The target is CsoS1 from Prochlorococcus marinus, a shell protein of the carboxysome, the compartment in which this cyanobacterium fixes carbon. The site spans several strands and their neighboring helices, mixing nonpolar side chains with charged ones.

Target sequence: MASETMGIALGMIETRGLVPAIEAADAMTKAAEVRLIGREFVGGGYVTVLVRGETGAVNAAVRAGADACERVGDGLVAAHIIARPHREVEPALGNGNFLGQKD

The starting binder, an antibody Fv: VH: EVQLQESGPSLVKPSQTLSLTCSVTGDSVANGQWSWIRKFPGNKLEYMGYIMLFGITEYHPSLKSRISITRDTSKNQYYLQLNSVTTEDTATYYCARNPMEYWGQGTSVTVSS VL: DIVLTQSPATLSVTPGDSVSLSCRASQSADFFLHWYQQKSHESPRLLIKYARRSVSGIPSRFSGSGSGTDFTLSINSVETEDFGMYFCQQSYSDTFTFGGGTKLEIK

Folding the sequences together gives this model.
């Protein structure tokens, strides 16, 4: 049974601007079986794109997203992966439940 | 331009708690990844940990039992607390924004009686 | 933890020489590897991010290459201002780590 279970890894890409964030989000979701869980606007025009999935999928997604947003100006600010977020963090990420809690 | 500045005591006695403040301008500490790093005598760097979106923190395993990184978004500051210090915690402490393009000037902390 | 081993520990060169500094990771850091310069009594300065990507304000004589476990910082035609410590740092694992550093000094 393939990948119908939502993974527990968290992937993040912070971009300089909204357009690079859209490019990153598009590339991440096309590259691997990850779920886009949010987009956070930060001060100074920075945007953070968040995905969840199994560790391998999140790694592939983050690599693809970083490559994609880098090509949009100097769009890549940071990329990061948390393989197993601490359970105390899960409520802030949408109640820690990966099976459709988002939306 | 993002600017960071460390502040806190330069001398702490063994077994006490080291508390440092990083004051940030030009960006919000509510977002991004905000780090503490230290440089020991002998030019060795140690990444101590960070705080990021949603209050997510990660700490160096050797420090996990006695470190805390927190923030106050209303003051645009984030903090390092290191409990039960020893002379081996003597170092220059830096705050930085990841990827560490922006660094504070560093603050020298000595742990001694 | 991903252990980063930098070599050589010290590199003595004459201004105008071109040099390469090595950083090897105990396990893959993919492309999450960054290079810093630190001079005496200064904060570190980011030179290269994500293995090979340029940083605004850094002279083009600095370049980075590699992925996975083997990374190189290259300095083409070293200038007198380049002498100091060089560190690599990875951000791939949950725990970020620094290499032990390479001292670049005048011959």
């Amino acid at each position: 049974m393939a990948s119908e279970t939502m993974g527990i890894a968290l992937g993040m890409i912070e971009t300089r601007g909204l357009v690079p964030a859209i490019e990153a989000a598009d590339a991440m979701t096309k590259a691997a079986e990850v779920r886009l869980i949010g987009r956070e606007f930060v001060g100074g025009g920075y945007v953070t794109v968040l995905v969840r999935g199994e560790t391998g999928a999140v790694n592939a997604a983050v690599r693809a997203g970083a490559d994609a947003c880098e090509r949009v100006g100097d769009g890549l600010v940071a990329a990061h992966i948390i393989a197993r977020p601490h359970r105390e963090v899960e409520p802030a990420l949408g109640n820690g439940n990966f099976l459709g809690q988002k939306d | 331009e993002v600017q960071l500045q460390e502040s806190g005591p330069s001398l702490v006695k063994p077994s006490q708690t080291l508390s440092l403040t990083c004051s940030v301008t030009g960006d919000s500490v509510a977002n991004g990844q905000w780090s503490w790093i230290r440089k020991f005598p002998g030019n060795k760097l140690e990444y101590m940990g960070y705080i990021m979106l949603f209050g997510i923190t990660e700490y160096h395993p050797s420090l996990k039992s006695r470190i805390s990184i927190t923030r106050d978004t209303s003051k645009n500051q984030y903090y390092l607390q290191l409990n039960s210090v020893t002379t081996e915690d003597t170092a220059t402490y830096y705050c930085a924004r990841n990827p560490m393009e922006y660094w504070g000037q560093g603050t020298s902390v000595t742990v001694s009686s | 933890d991903i252990v980063l081993t930098q070599s050589p520990a010290t590199l003595s060169v004459t201004p105008g020489d071109s040099v390469s500094l090595s950083c090897r990771a105990s396990q893959s850091a993919d492309f999450f590897l960054h290079w810093y310069q630190q001079k005496s009594h200064e904060s570190p300065r980011l030179l290269i991010k994500y293995a090979r990507r340029s940083v605004s304000g850094i002279p083009s004589r600095f370049s980075g290459s590699g992925s996975g476990t083997d990374f190189t910082l290259s300095i083409n035609s070293v200038e007198t201002e380049d002498f100091g410590m060089y560190f690599c740092q990875q951000s791939y694992s949950d725990t970020f780590t620094f290499g032990g550093g390479t001292k670049l000094e005048i011959k």

All effects on binding are estimated from modeled structures, and none has been tested experimentally. Numbering runs sequentially along each chain, not by an antibody scheme. Binder residues are marked heavy or light; all others belong to the target. Each variant builds on the working design, the best so far.

The first variant is heavy G32Y, in CDR-H1, where the glycine only grazes target Glu14. As a result, much of the predicted affinity is lost. No reliable pose emerges, perhaps because the loop needs glycine's small size or flexibility.

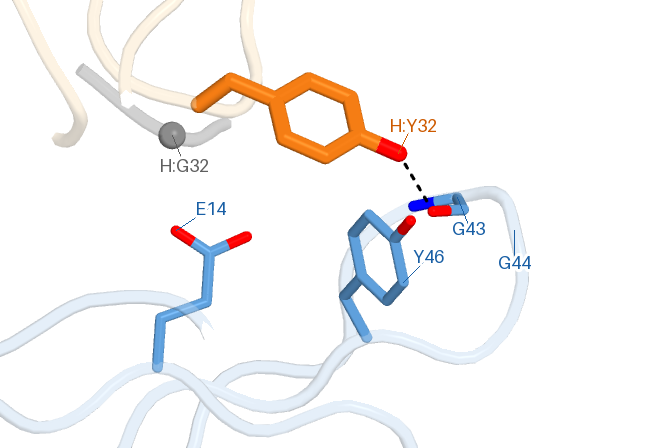
Heavy G32Y near target Glu14 and Tyr46, with the old side chain gray, the new one orange and target residues blue. In every panel, a dashed line is a polar contact in that particular model; only those that persist from model to model count as bonds in the text.

Light S56R changes a CDR-L2 serine that has no steady contact with the target. When it is modeled, the complex is stabilized, and this becomes the working design. The arginine finds no steady partner either, and heavy Phe54 loses its contact with Ala92, so the contacts do not explain the gain.

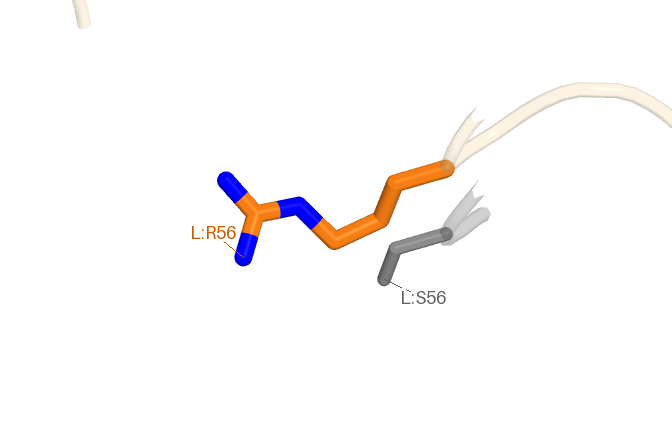
Light S56R, with no target residue close enough to draw.

Heavy F54L + light Y50F alters two aromatics. Heavy Phe54, in CDR-H2, lies against Leu50, Leu93, Phe98 and Gln101. Light Tyr50, in CDR-L2, covers Ala78 and Ala79 and hydrogen-bonds to the Ala79 backbone. With this pair, the predicted association seems to deteriorate sharply, leaving no dependable pose. Leucine offers less surface and phenylalanine lacks the bonding hydroxyl; either loss could be responsible.

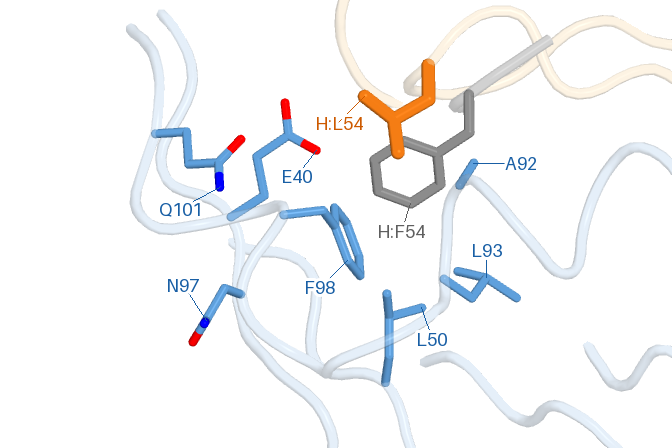
Heavy F54L among target Leu50, Ala92, Leu93 and Phe98.

In light R52Y + D94E, the CDR-L2 arginine has no steady partner, and the CDR-L3 aspartate just brushes Ile82 and Ala83. As a result of these substitutions, predicted affinity is gained, and both are kept. Light Tyr52 hydrogen-bonds to Asp67, while light Glu94 makes no lasting contact. Elsewhere, heavy Asp27 meets Tyr46 and heavy Phe54 regains Ala92. The new hydrogen bond is a plausible contributor, though neither substitution is tested alone.

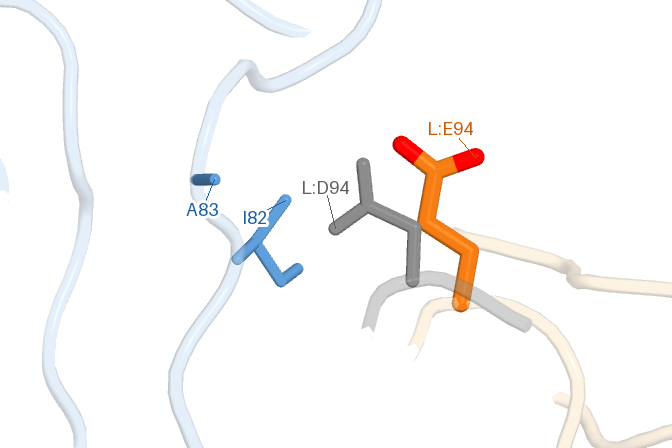
Light D94E beside target Ile82 and Ala83.

Next comes heavy G32N + Y50N + F54P together with light D30H. On the heavy chain, the glycine grazes Glu14, the tyrosine hydrogen-bonds to His80, and the phenylalanine rests on Leu50, Ala92 and Leu93. The light aspartate forms a salt bridge with Arg63. When this set is modeled, the complex is strongly destabilized and has no trustworthy pose. Shortening the tyrosine, neutralizing the aspartate and constraining CDR-H2 with proline could each hurt, as could replacing the glycine.

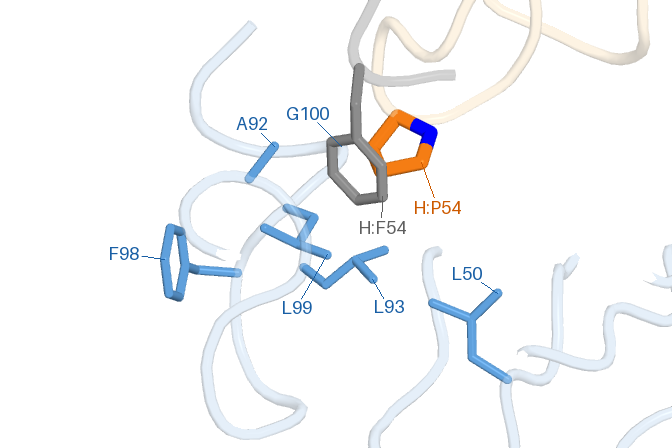
Heavy F54P near target Leu50, Ala92, Leu93 and Phe98.

Light Y50M replaces just the tyrosine that covers Ala78 and Ala79 and bonds to the latter's backbone. With methionine, the modeled association seems to deteriorate badly, and the binder cannot be placed with confidence. A flexible thioether probably cannot stand in for a flat ring that holds a hydroxyl against the strand.

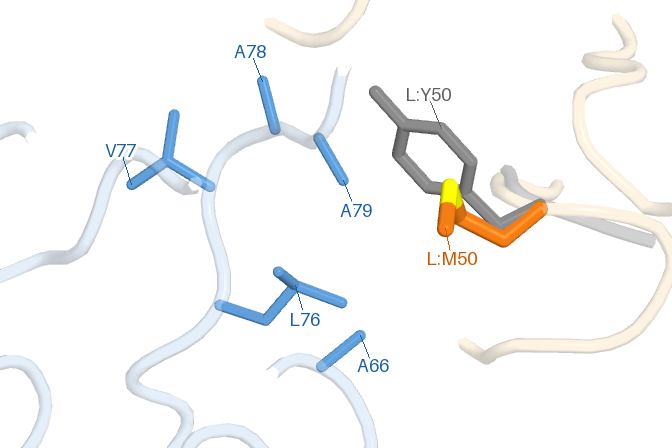
Light Y50M beside target Leu76, Ala78 and Ala79.

Light F32Y adds a hydroxyl to a CDR-L1 ring that sits against Ala79 and Ile81. As a result, predicted affinity falls steeply. The tyrosine keeps both contacts; heavy Met52 gains His80 and heavy Pro99 gains Val77, while light Arg56 loses a contact it has by now formed with Asp74. These shifts do not clearly explain the drop, though burying a polar hydroxyl against nonpolar residues may be costly.

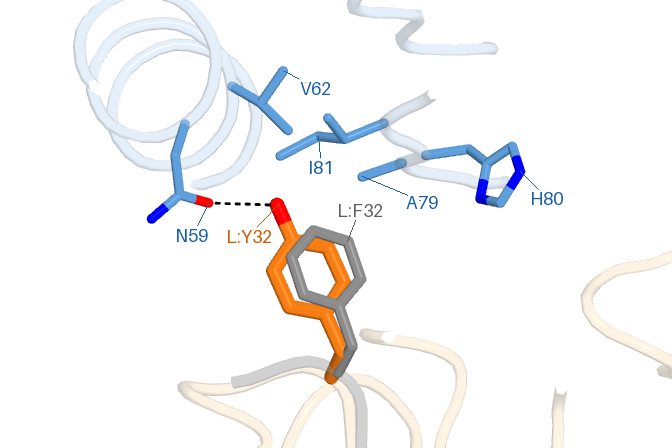
Light F32Y near target Asn59, Val62, Ala79 and Ile81.

Light Y50Q + R53L changes the tyrosine on Ala78 and Ala79 along with a CDR-L2 arginine that leans on Ala66, Glu70 and Leu76 and forms salt bridges with Asp67 and Glu70. When the pair is modeled, the complex is greatly destabilized, with no convincing pose. Losing the tyrosine may be enough, given the methionine result, so the leucine's effect is unknown.

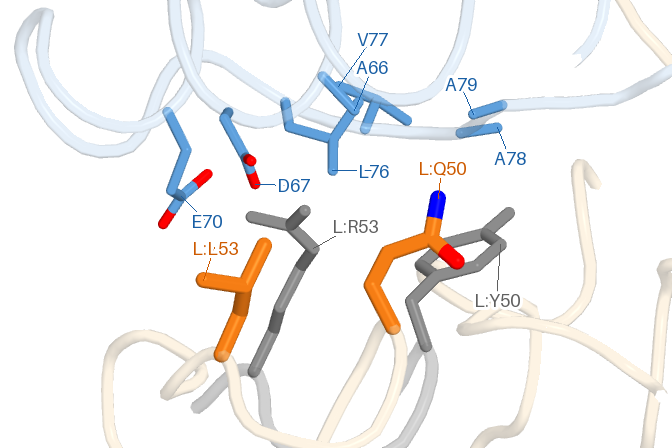
Light Y50Q + R53L with target Asp67, Glu70, Leu76 and Ala79.

Another variant combines heavy D27L + N31S + Q33L with light R53V. In CDR-H1, the aspartate touches Tyr46, the asparagine touches Val42, and the glutamine scarcely reaches His80; the light arginine pairs with Asp67 and Glu70. With these substitutions, the predicted association seems to improve, and all four enter the working design.

Heavy Leu27 and heavy Ser31 keep their predecessors' partners, while heavy Leu33 settles against Met12 and His80. Light Val53 still touches Glu70 but gives up the salt bridges, which therefore appear dispensable. Heavy Met52 trades Met12 for Ile82, light Phe31 gains Ala66, and light Tyr50 gains Leu76. Better nonpolar packing may underlie the gain, but no single substitution can take the credit.

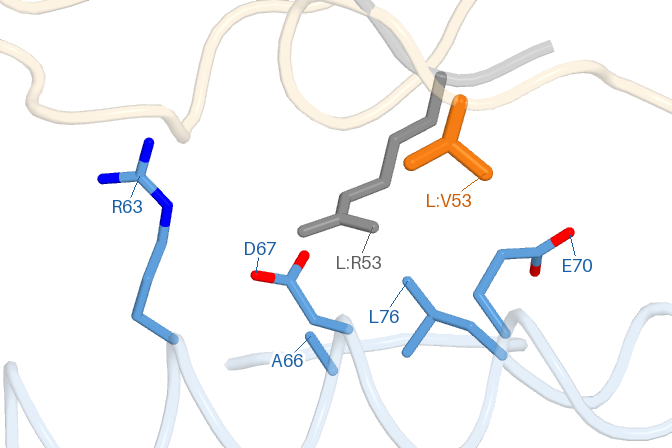
Light R53V facing target Ala66, Asp67, Glu70 and Leu76.

Heavy P99D + Y102F turns to CDR-H3, where the proline rests on Val77 and Ala78 and the tyrosine skims Tyr46. As a result of the pair, a great deal of predicted affinity is lost. Heavy Asp99 hardly reaches Val77, and heavy Phe102 remains marginal, although heavy Asn98 gains a hydrogen bond to Glu14. The likelier culprit is the exchange of a rigid, nonpolar ring for a charge beside a hydrophobic strand.

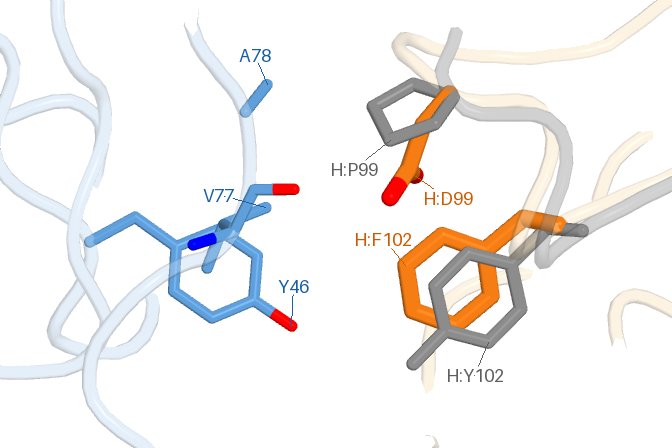
Heavy P99D + Y102F with target Tyr46, Val77 and Ala78.

Light F31V + F32G shrinks neighboring CDR-L1 residues, the first lying on Arg63 and Ala66, the second on Ala79 and Ile81. When this is modeled, the complex is severely destabilized. Neither replacement holds a steady contact, and light Tyr92 loses its hydrogen bond to Asn59. The smaller residues presumably cannot span the gap that the rings fill.

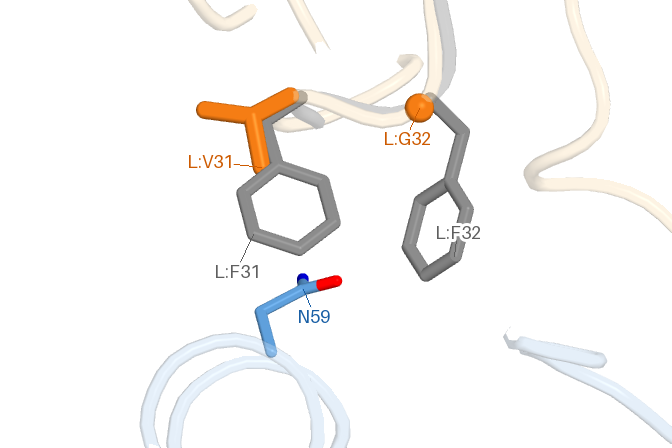
Light F31V + F32G near target Asn59, with the old binder laid onto the new pose.

Heavy N98E replaces a CDR-H3 asparagine in glancing contact with Ala78. With glutamate, the predicted association seems to deteriorate. The contact stays just as marginal and offers no explanation, though an unpaired charge near the interface could carry a cost.

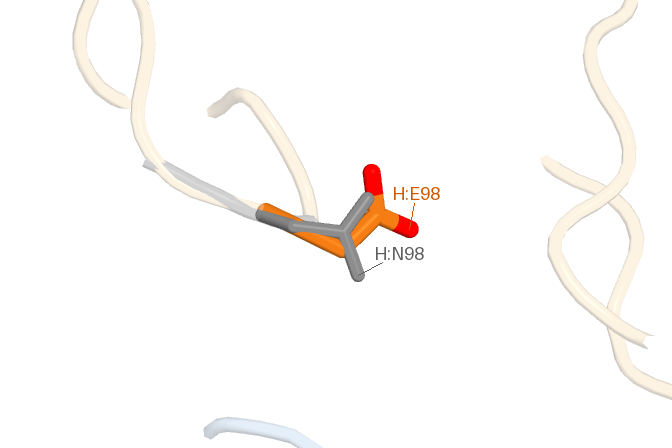
Heavy N98E, with no target residue near enough to show.

Light K49V + Y50R + Y52W + Y92W changes a set of hydrogen-bonding residues. The framework lysine bonds to the Leu76 backbone while sitting near the similarly charged Arg16. The tyrosines bond, in order, to the Ala79 backbone, Asp67 and Asn59. As a result of these substitutions, predicted affinity drops heavily, and no reliable pose remains. This fits the other replacements of light Tyr50, but the individual effects cannot be separated.

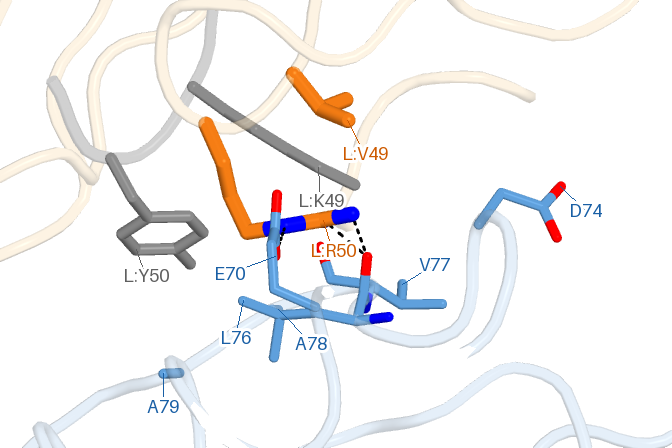
Light K49V + Y50R near target Asp74, Leu76, Ala78 and Ala79.

Heavy L27T + G32E + R97D comes with light S54I. The leucine touches Tyr46, the glycine grazes Glu14, and the CDR-H3 arginine pairs with Glu14 while resting on Tyr46. The light serine brushes Asp74. When the set is modeled, the complex is strongly destabilized, and its arrangement becomes uncertain. Placing two acidic residues near Glu14 plausibly turns attraction into repulsion.

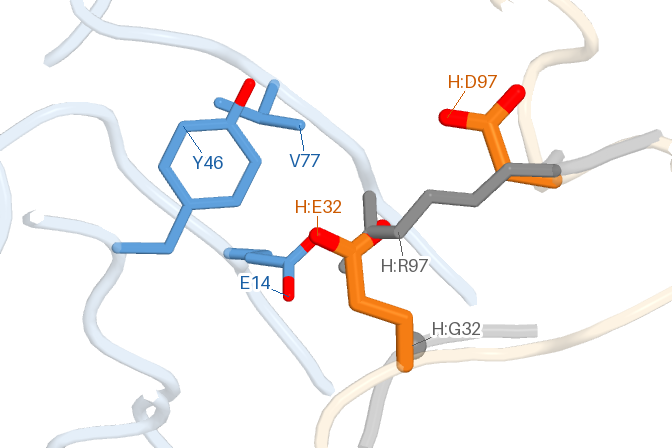
Heavy G32E + R97D near target Glu14, Tyr46 and Val77, with the variant laid onto the earlier design's pose.

Light F31H swaps the ring lying on Arg63 and Ala66 for a smaller, more polar one. With histidine, the predicted association seems to deteriorate sharply. It keeps Arg63 but loses Ala66, suggesting that this helix face prefers a broad hydrophobic ring.

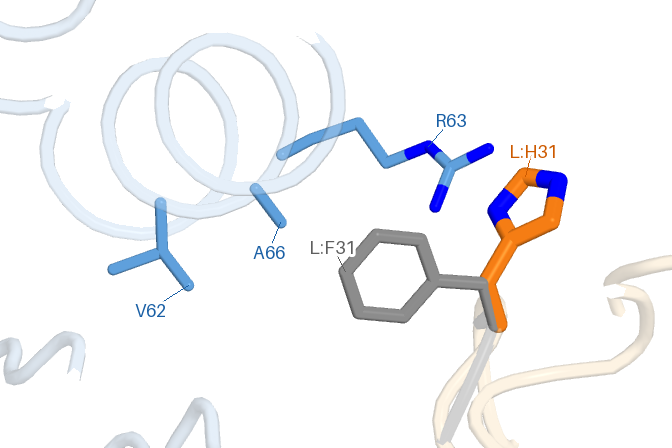
Light F31H beside target Val62, Arg63 and Ala66.

Heavy L33Y enlarges the leucine nestled against Met12 and His80. As a result, predicted affinity is lost. Tyrosine touches the same residues, so the contacts leave the cause open; a compact aliphatic side chain may simply fit better.

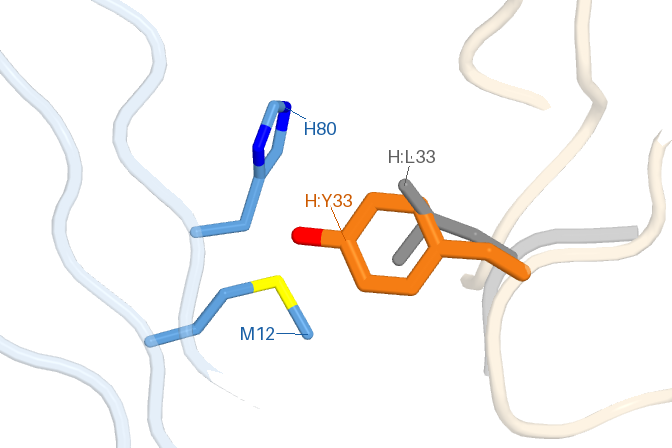
Heavy L33Y against target Met12 and His80.

Heavy L27D + S31N with light F32M + R56S restores three starting residues and introduces a methionine. The heavy leucine and serine touch Tyr46 and Val42, respectively, and the light phenylalanine lies on Ala79 and Ile81. Light Arg56 now forms a salt bridge with Asp74 while lying against the like-charged Arg16. When this variant is modeled, the complex is greatly destabilized and the pose shifts. Heavy Asn31 lands on Arg63 and light Met32 on Gly7 and Glu54, while heavy Asp27 and light Ser56 have no steady partners. Losing the ring may unseat the binder, though the reversions could contribute.

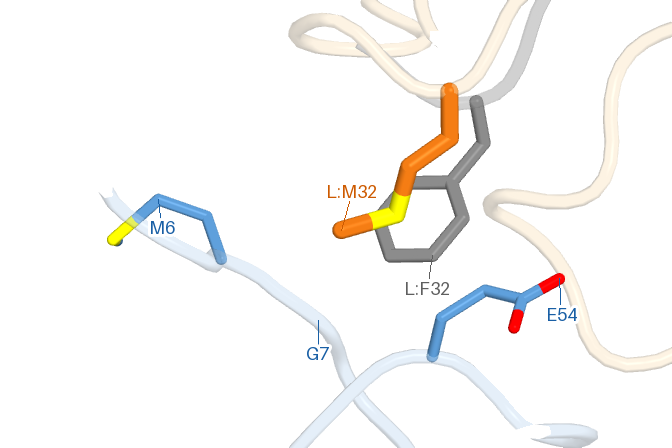
Light F32M near target Met6, Gly7 and Glu54, with the old binder laid onto the new pose.

The best design overall carries heavy D27L + N31S + Q33L and light R52Y + R53V + S56R + D94E. It is predicted to bind far better than the start, with a confidently modeled interface.

Its sequence: VH: EVQLQESGPSLVKPSQTLSLTCSVTGLSVASGLWSWIRKFPGNKLEYMGYIMLFGITEYHPSLKSRISITRDTSKNQYYLQLNSVTTEDTATYYCARNPMEYWGQGTSVTVSS VL: DIVLTQSPATLSVTPGDSVSLSCRASQSADFFLHWYQQKSHESPRLLIKYAYVSVRGIPSRFSGSGSGTDFTLSINSVETEDFGMYFCQQSYSETFTFGGGTKLEIK

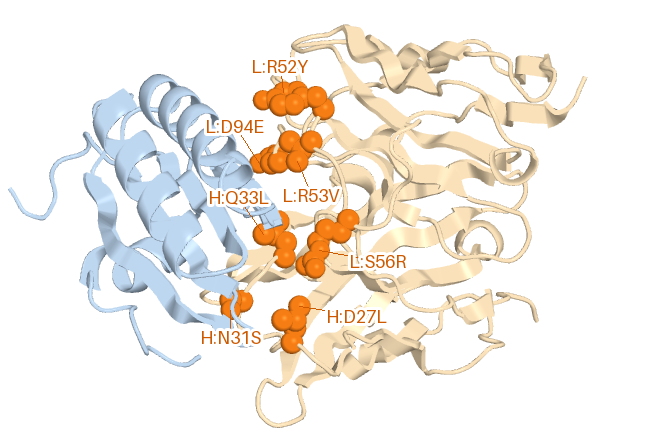
The whole final complex, with the target pale blue, the binder pale orange and side chains that differ from the start as orange spheres.

The predictions favor a binder that covers the target stretch from Leu76 to Ile82, and the adjacent helix, with well-fitted, largely nonpolar side chains. Single substitutions give the clearest evidence: tyrosine at light 50 for packing and a backbone hydrogen bond, phenylalanine at light 31 and 32, and leucine over tyrosine at heavy 33. Arginine at light 56 is also favored, although its pairing with Asp74 appears only in later models.

Combined substitutions lend less direct support to heavy Phe54 on the patch around Leu50 and Leu93, heavy Pro99 on Val77 and Ala78, heavy Arg97 opposite Glu14, light Asp30 opposite Arg63, and hydrogen-bonding tyrosines at heavy 50, light 52 and light 92. Salt bridges from light 53 appear optional. The models argue against shrinking the central aromatics, making the CDR-L1 rings more polar, putting bulk at heavy Gly32, or adding acidic residues at heavy 97 to 99.